Substitutions in a nanobody designed against Elongin-A

The target was Elongin-A from Poaceae, possibly a single domain of it: MEPERKPLSLLELCFRSAVDNLRYMNSVDNLEMGLLKRILPHCTLEQLTHIESCTEMDLTGVTDVLWKRFFQREFGEADMNVAIKRMKESGVRYKWKKLFEEKTEKQKQVEQRMSAGLRNKYEAANAGTQYAGINLVCMKLF

The starting nanobody, numbered sequentially along its chain, was: QVQLVETGGGLVQPGGSLRLSCTASGFKSEPLMTTWYRQAPGKQRELVAVIFVGNGNTNYTDSVRGRFTISRDNTKNMVYLQMNSLKPEDTAVYYCNVNMLSSWGQGTQVTVSS

Computed backbone of the complex, before any changes:
């Protein structure tokens, strides 16, 4: 005899409801790791950033793969593969959150430099403002 | 350390009512959800009801839907399980939990017997 027909369990409904409530979460220090593995993949970038900033325990075991996914989504698979290759060749491992943050900052500085240059060329021929240096170690990875 | 204390159990006749209380302490931040579980002798612990702190949404296992009500008192950091129309199959030790933690309180015994 076949087992039963299966409605959604209360446990599955709890996971779905937890996902729907991610926007109210601050710290996850009181959540079991199994729950975290099931709900944190549904975070937006902003939600994940906020949760990690509010949480004392080390979430890397759950969140590093999520930061890799955000890196790929924001910067593309080619840039992700370059980072992977360079880490493998150099023997230096960086967390994907760190790589994401540094590449985001690099792009902001390039955009600010280009905007300043366009204003200066339009109004007067003037050199743009020199950007603060991007971290030299992470620059080699990109 | 999170501490969970369940109270309000007892012996009641079929069709009767009980109200269980859950006090949870030791949290660093407000919990996401509070749950009630029960464990009958010789059976696995089963999830019975859930309440979410953010929006107040509740849900129940089918066997208690319409008979049990989970609620929260935000001012006292307490969660309740109102159990009405009790049946002998509701006999179990009842446990609350927060955020589905792996640690448990001692629970409170509910016995429904004629």
């Amino acid at each position: 005899m076949e087992p039963e027909r299966k409605p959604l369990s209360l446990l599955e409904l709890c996971f779905r409801s937890a996902v729907d409530n991610l926007r109210y979460m601050n710290s996850v220090d009181n959540l079991e790791m199994g729950l975290l593995k099931r709900i944190l993949p549904h975070c937006t970038l902003e939600q994940l950033t906020h949760i990690e900033s509010c949480t004392e325990m080390d979430l890397t075991g759950v969140t590093d793969v999520l930061w890799k996914r955000f890196f790929q989504r924001e910067f593309g698979e080619a840039d992700m593969n370059v980072a992977i290759k360079r880490m493998k060749e150099s023997g230096v491992r960086y967390k994907w959150k760190k790589l994401f943050e540094e590449k985001t900052e690099k792009q902001k500085q390039v955009e600010q430099r280009m905007s300043a240059g366009l204003r200066n060329k339009y109004e007067a021929a003037n050199a743009g403002t020199q950007y603060a240096g991007i971290n030299l170690v992470c620059m080699k990875l990109f | 350390q999170v501490q969970l204390v369940e109270t309000g159990g007892g012996l009641v006749q079929p069709g009767g009512s009980l109200r269980l209380s859950c006090t949870a302490s030791g949290f660093k931040s407000e919990p996401l959800m509070t749950t009630w579980y029960r464990q009958a002798p010789g059976k696995q612990r089963e999830l019975v009801a859930v309440i979410f702190v953010g929006n107040g949404n509740t849900n129940y296992t089918d066997s208690v839907r319409g008979r049990f009500t989970i609620s929260r008192d935000n001012t006292k950091n307490m969660v309740y399980l109102q159990m009405n129309s009790l049946k002998p199959e509701d006999t179990a030790v009842y446990y609350c939990n927060v955020n589905m933690l792996s640690s448990w309180g001692q629970g409170t015994q509910v016995t429904v017997s004629s």

Nothing was measured in the laboratory, and all structures and effects on binding are a model's predictions.

The first variant, F52R+M100K, changed the binder's CDR2 and CDR3 loops and underperformed the starting design in silico. Neither design could be placed reliably on the target, so no contacts explained the difference. Both substitutions put a positive charge where a hydrophobic side chain had been, which may have removed surface suited to burial.

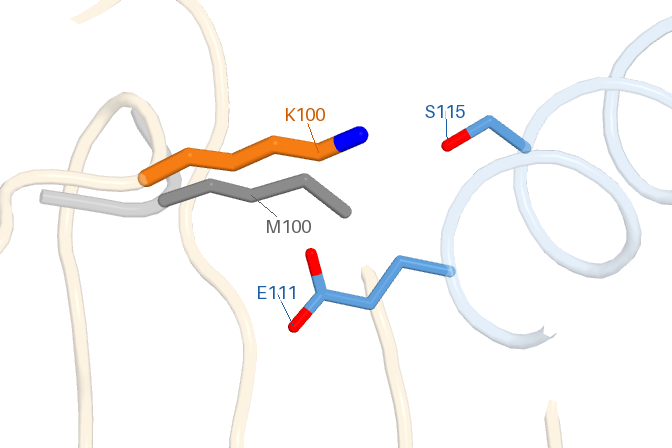
M100K near target E111 and S115, with the old binder laid onto the new pose, the old side chain gray, the new one orange and target residues blue. Each close-up shows one of several predicted models, with close polar atoms joined by dashes; only those that persist from model to model count as bonds in the text.

V98S+N99Y, in CDR3, was level with the starting design by the score and was not kept. One position became more polar while its neighbor gained an aromatic ring, and the binding mode remained uncertain.

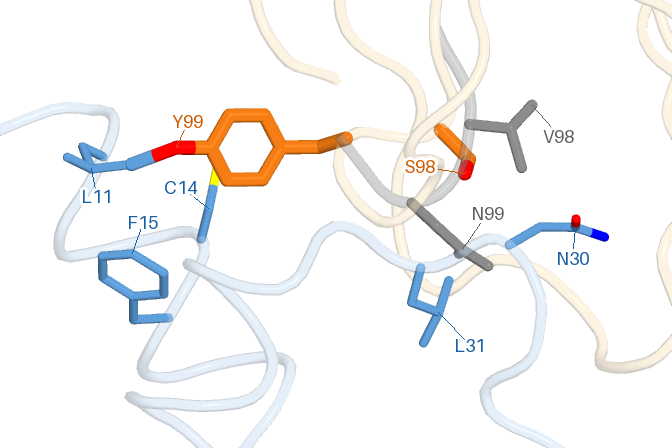
V98S+N99Y with target L11, C14, F15, N30 and L31.

The calculation disfavored F27E+F52Y. A phenylalanine in CDR1 became an acid, and the one in CDR2 gained a hydroxyl. Either added polarity could have been costly, but there was no dependable complex in which to check.

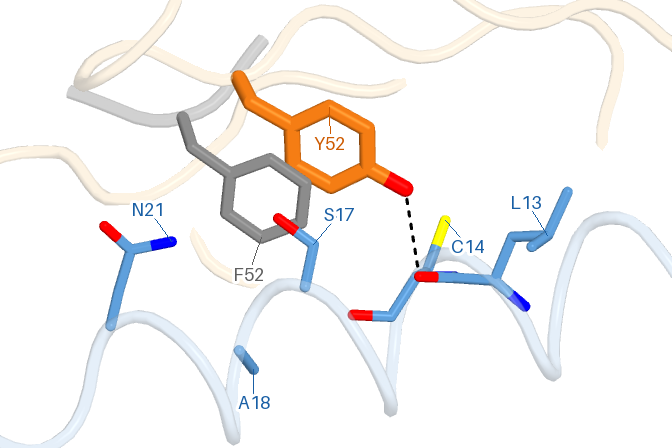
F52Y with target L13, C14, S17, A18 and N21.

F27H+L32K, both in CDR1, was inferior to the starting design by the score. Two hydrophobic side chains gave way to a polar ring and a charged chain. The binder's placement was again unresolved, so reduced hydrophobicity was only a possible cause.

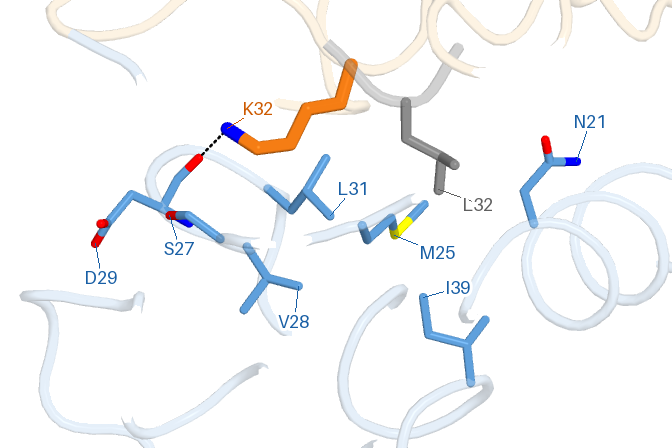
L32K among target residues including N21, M25 and D29.

F52L+N99D underperformed in silico. Leucine kept binder position 52 hydrophobic but lacked the flat ring, while aspartate added a negative charge to CDR3 with little change in shape. No trustworthy structure showed which mattered.

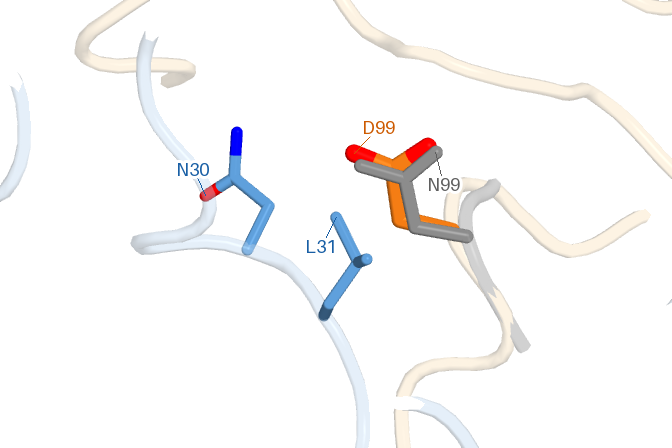
N99D with target N30 and L31.

With F27M+S29N, the calculation found no real difference, and the starting design stayed in place. These CDR1 substitutions kept one site hydrophobic and the other polar, which may be why they were tolerated, though the binder still had no settled position.

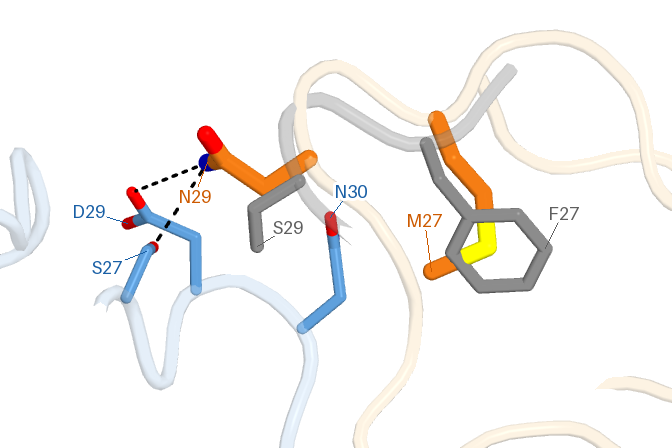
F27M+S29N with target S27, D29 and N30.

V50D+F52K was predicted to bind more weakly than the starting design. It replaced two hydrophobic CDR2 residues with charged ones. Charges are costly to strip of water, a plausible penalty that the uncertain complex could not confirm.

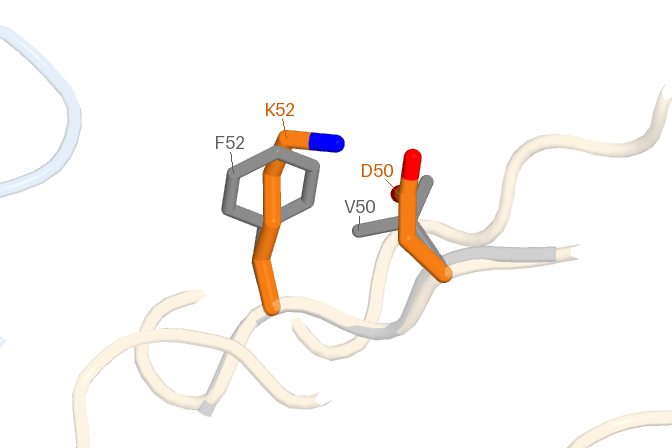
V50D+F52K, with the old binder laid onto the new pose and no target residue near enough to draw.

L32R+N99I was disfavored by the calculation. CDR1 traded leucine for a long cationic side chain, and CDR3 traded an amide for a branched hydrocarbon. Without a credible binding mode, the two effects could not be separated.

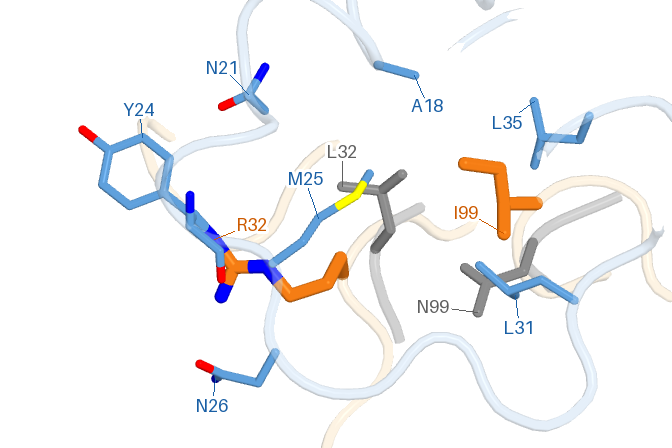
L32R+N99I among target residues including A18, N21, M25 and L31.

By the score, F27Q+F52L was inferior to the starting design. It removed an aromatic ring from each of CDR1 and CDR2 and gave no reliable contacts. Every variant lacking binder F52 had so far fallen behind, suggesting a role for that residue, although it was never changed alone.

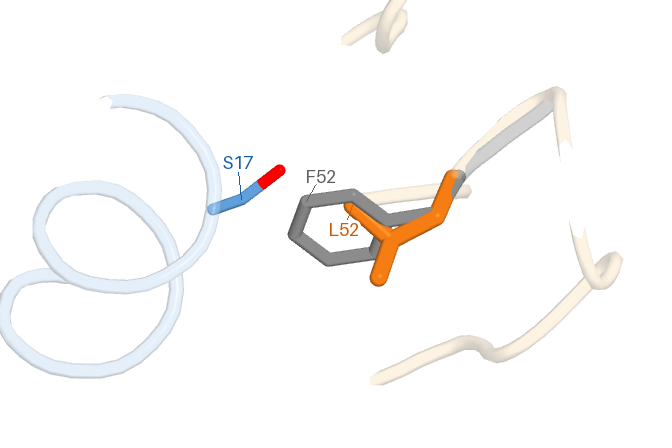
F52L near target S17, with the old binder laid onto the new pose.

E30P+T34M, in CDR1, outperformed the starting design in silico by a wide margin and became the best design so far. The binder now had a well-defined position on the target. Yet binder P30 only grazed target Y24 and N26, and binder M34 made no persistent contact, so direct interactions did not explain the gain. Proline restricts the backbone, and methionine could alter packing within the nanobody, so either might have reshaped the loop. Losing the glutamate's charge was another possibility.

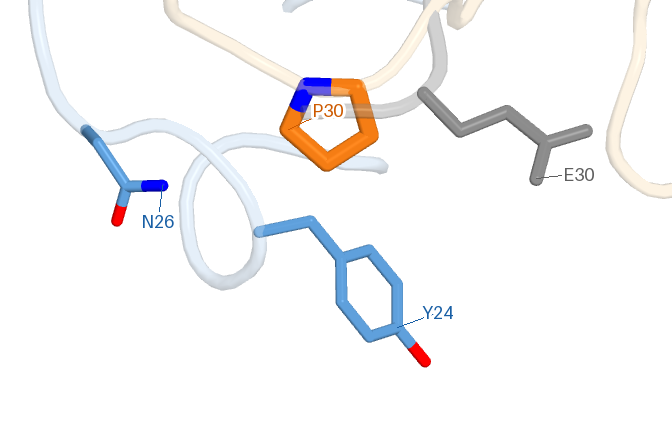
E30P near target Y24 and N26, with the old binder laid onto the new pose.

Added to that design, M33F+V53A was favored by the calculation and was carried forward. Binder M33 had rested against target C14 and A18, whereas F33 touched only C14. Binder position 53 had no lasting contact as either valine or alanine. Elsewhere, binder L32 picked up target A18 and binder K28 reached target D29, while binder F52 left target C14 and binder L101 left target L31. A rigid ring suits a small nonpolar neighbor such as cysteine and may have helped reseat CDR1, but V53A could also have contributed indirectly.

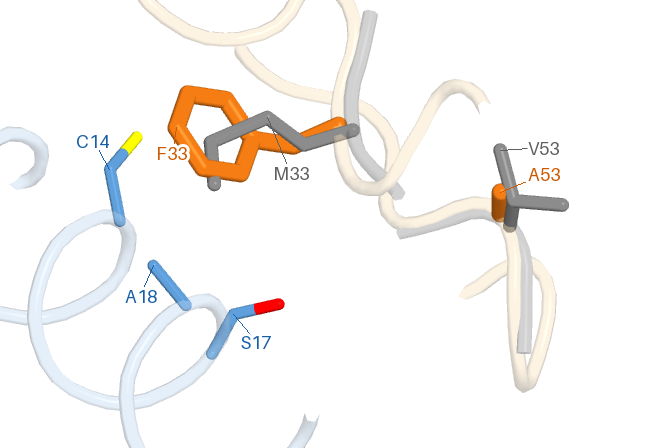
M33F+V53A with target C14, S17 and A18.

S29F+P30E scored about the same as the best design so far and was not adopted. Binder S29 had donated hydrogen bonds to the backbone of target N26 and S27, and F29 instead leaned on target L31. Binder E30 lacked even the proline's glancing contacts. Binder K28 gained a salt bridge to target E56 but stopped packing against target D29, and binder L32 and S102 lost their packing with target M25 and E32, respectively. Gains and losses may have cancelled. Proline at position 30 was evidently dispensable in this setting, though that did not establish T34M as the source of the earlier gain.

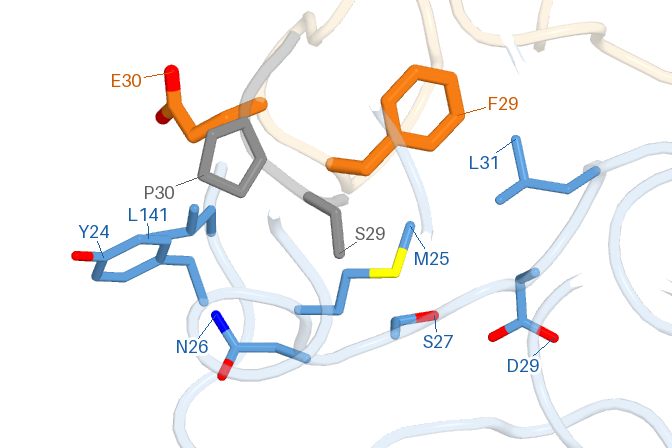
S29F+P30E among target residues including Y24, N26, S27 and L31.

P31I+N59R was predicted to bind more tightly and became the best design so far. Binder position 31 did not engage the target steadily before or after. In CDR2, N59 had lain against target L10 and L13, and R59 retained only L13. Binder K28 formed a salt bridge with target E56, while binder S29 lost its hydrogen bonds to the target backbone and binder L32 left target M25. Removing the proline may have let CDR1 settle differently. However, the same salt bridge had appeared in the preceding variant without net benefit, so the contacts did not fully account for the improvement.

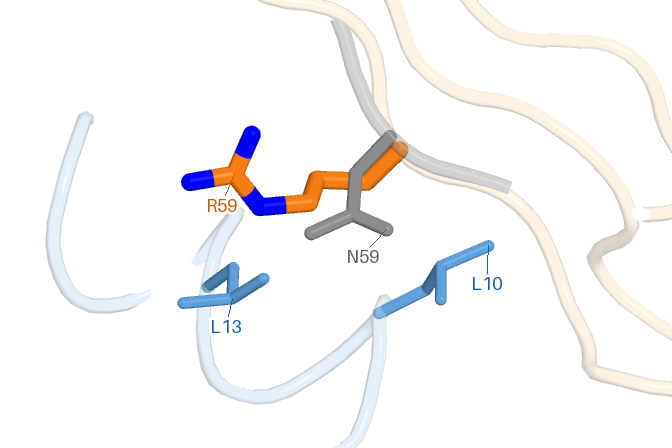
N59R with target L10 and L13.

V50L+M100Y was far inferior by the score and was discarded. Binder V50 had sat against target C14. Binder M100 had nestled among target L11, F15 and L35, with a backbone hydrogen bond to the backbone of target E32. After the substitutions, the model could no longer place the binder with confidence. Flexible methionine can adapt to a hydrophobic hollow that a rigid tyrosine may not fit, and leucine needs more room than valine, so crowding at either site was plausible.

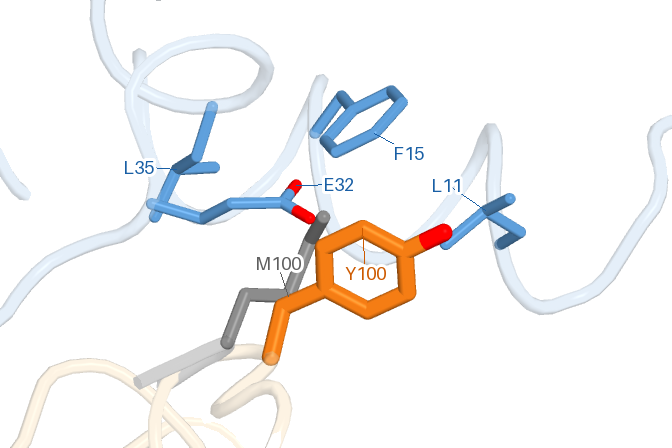
M100Y with target L11, F15, E32 and L35.

L32F+F52Y underperformed the best design so far in silico. Binder L32 had contacted target A18 and N21, whereas the larger F32 met N21 and M25. Binder F52 had spanned target L13 and S17, and Y52 kept only S17. Binder F33 gained target S17, but framework residue L47 lost target L11. The added bulk and hydroxyl may have shifted the binder away from hydrophobic parts of the target helix, though neither substitution was isolated.

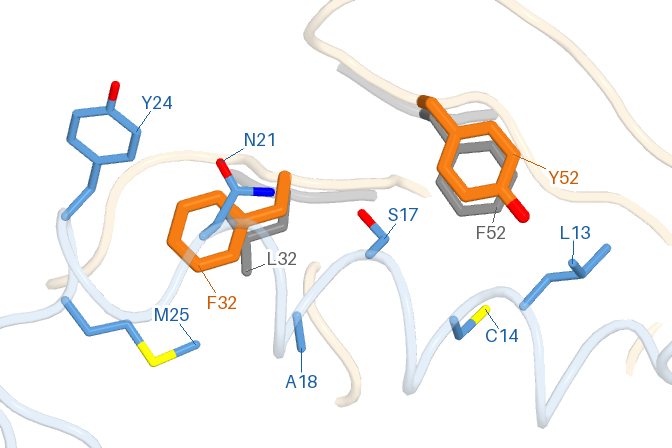
L32F+F52Y among target residues including L13, S17, A18, N21 and M25.

The calculation strongly disfavored G26Q+V50F. Binder G26 had brushed target N30, and Q26 made no stable contact. Binder F50 reached target L10 and S17 as well as the valine's partner, C14. Binder S29 gained a hydrogen bond to the backbone of target S27, and binder M100 reached target C14, but binder V2 came away from target N30 and binder K28 no longer packed against target S27 and D29. Touching more residues thus did not ensure a better fit. The ring may have wedged the surfaces apart, or CDR1 may have needed glycine's backbone freedom.

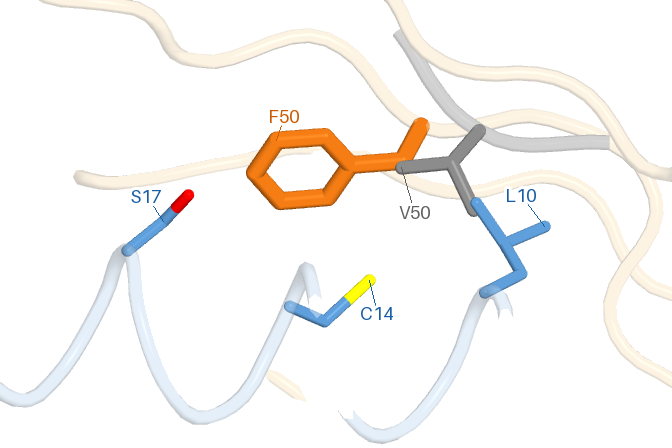
V50F with target L10, C14 and S17.

The best design overall carried E30P+P31I+M33F+T34M+V53A+N59R. It was far superior to the start by the score and had a confidently modelled interface.

Its sequence was: QVQLVETGGGLVQPGGSLRLSCTASGFKSPILFMTWYRQAPGKQRELVAVIFAGNGNTRYTDSVRGRFTISRDNTKNMVYLQMNSLKPEDTAVYYCNVNMLSSWGQGTQVTVSS

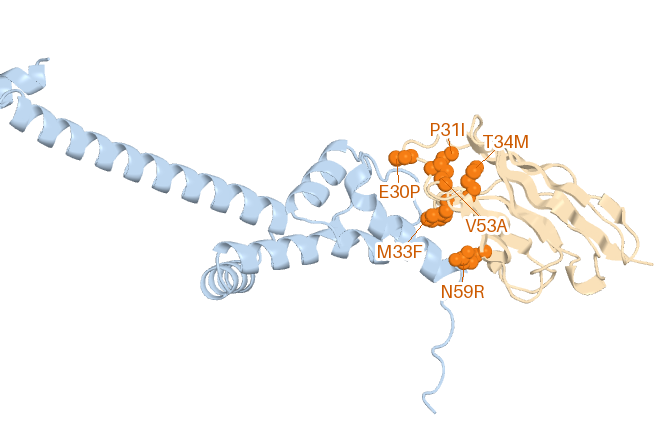
The whole final complex, with the target pale blue, the binder pale orange and side chains that differ from the start as orange spheres.

Taken together, the predictions favored a binder that covered the target helix from L10 to N21 with hydrophobic side chains of the right size. Binder V50 and F33 met target C14, binder F52 lay over target L13 and S17, and binder L32 covered target A18 and N21. Binder L47 lay against target L10 and L11, and binder R59 against target L13. The flexible binder M100 fitted among target L11, F15 and L35. The target's loops called for more polar chemistry: a positive charge at binder K28 for salt bridges to target D29 and E56, and backbone hydrogen bonds from binder M100 and S102 to target E32 and N30, respectively. Binder V2 and L101 also rested against target N30.

The predictions favored keeping a small hydrophobic residue at binder position 50, phenylalanine at 52, leucine at 32 and methionine at 100, and avoiding charge or extra bulk at these sites. They also favored the remodelled CDR1, even though several of its new residues scarcely met the target. Because all substitutions came in pairs, each preference at a single position remains an inference.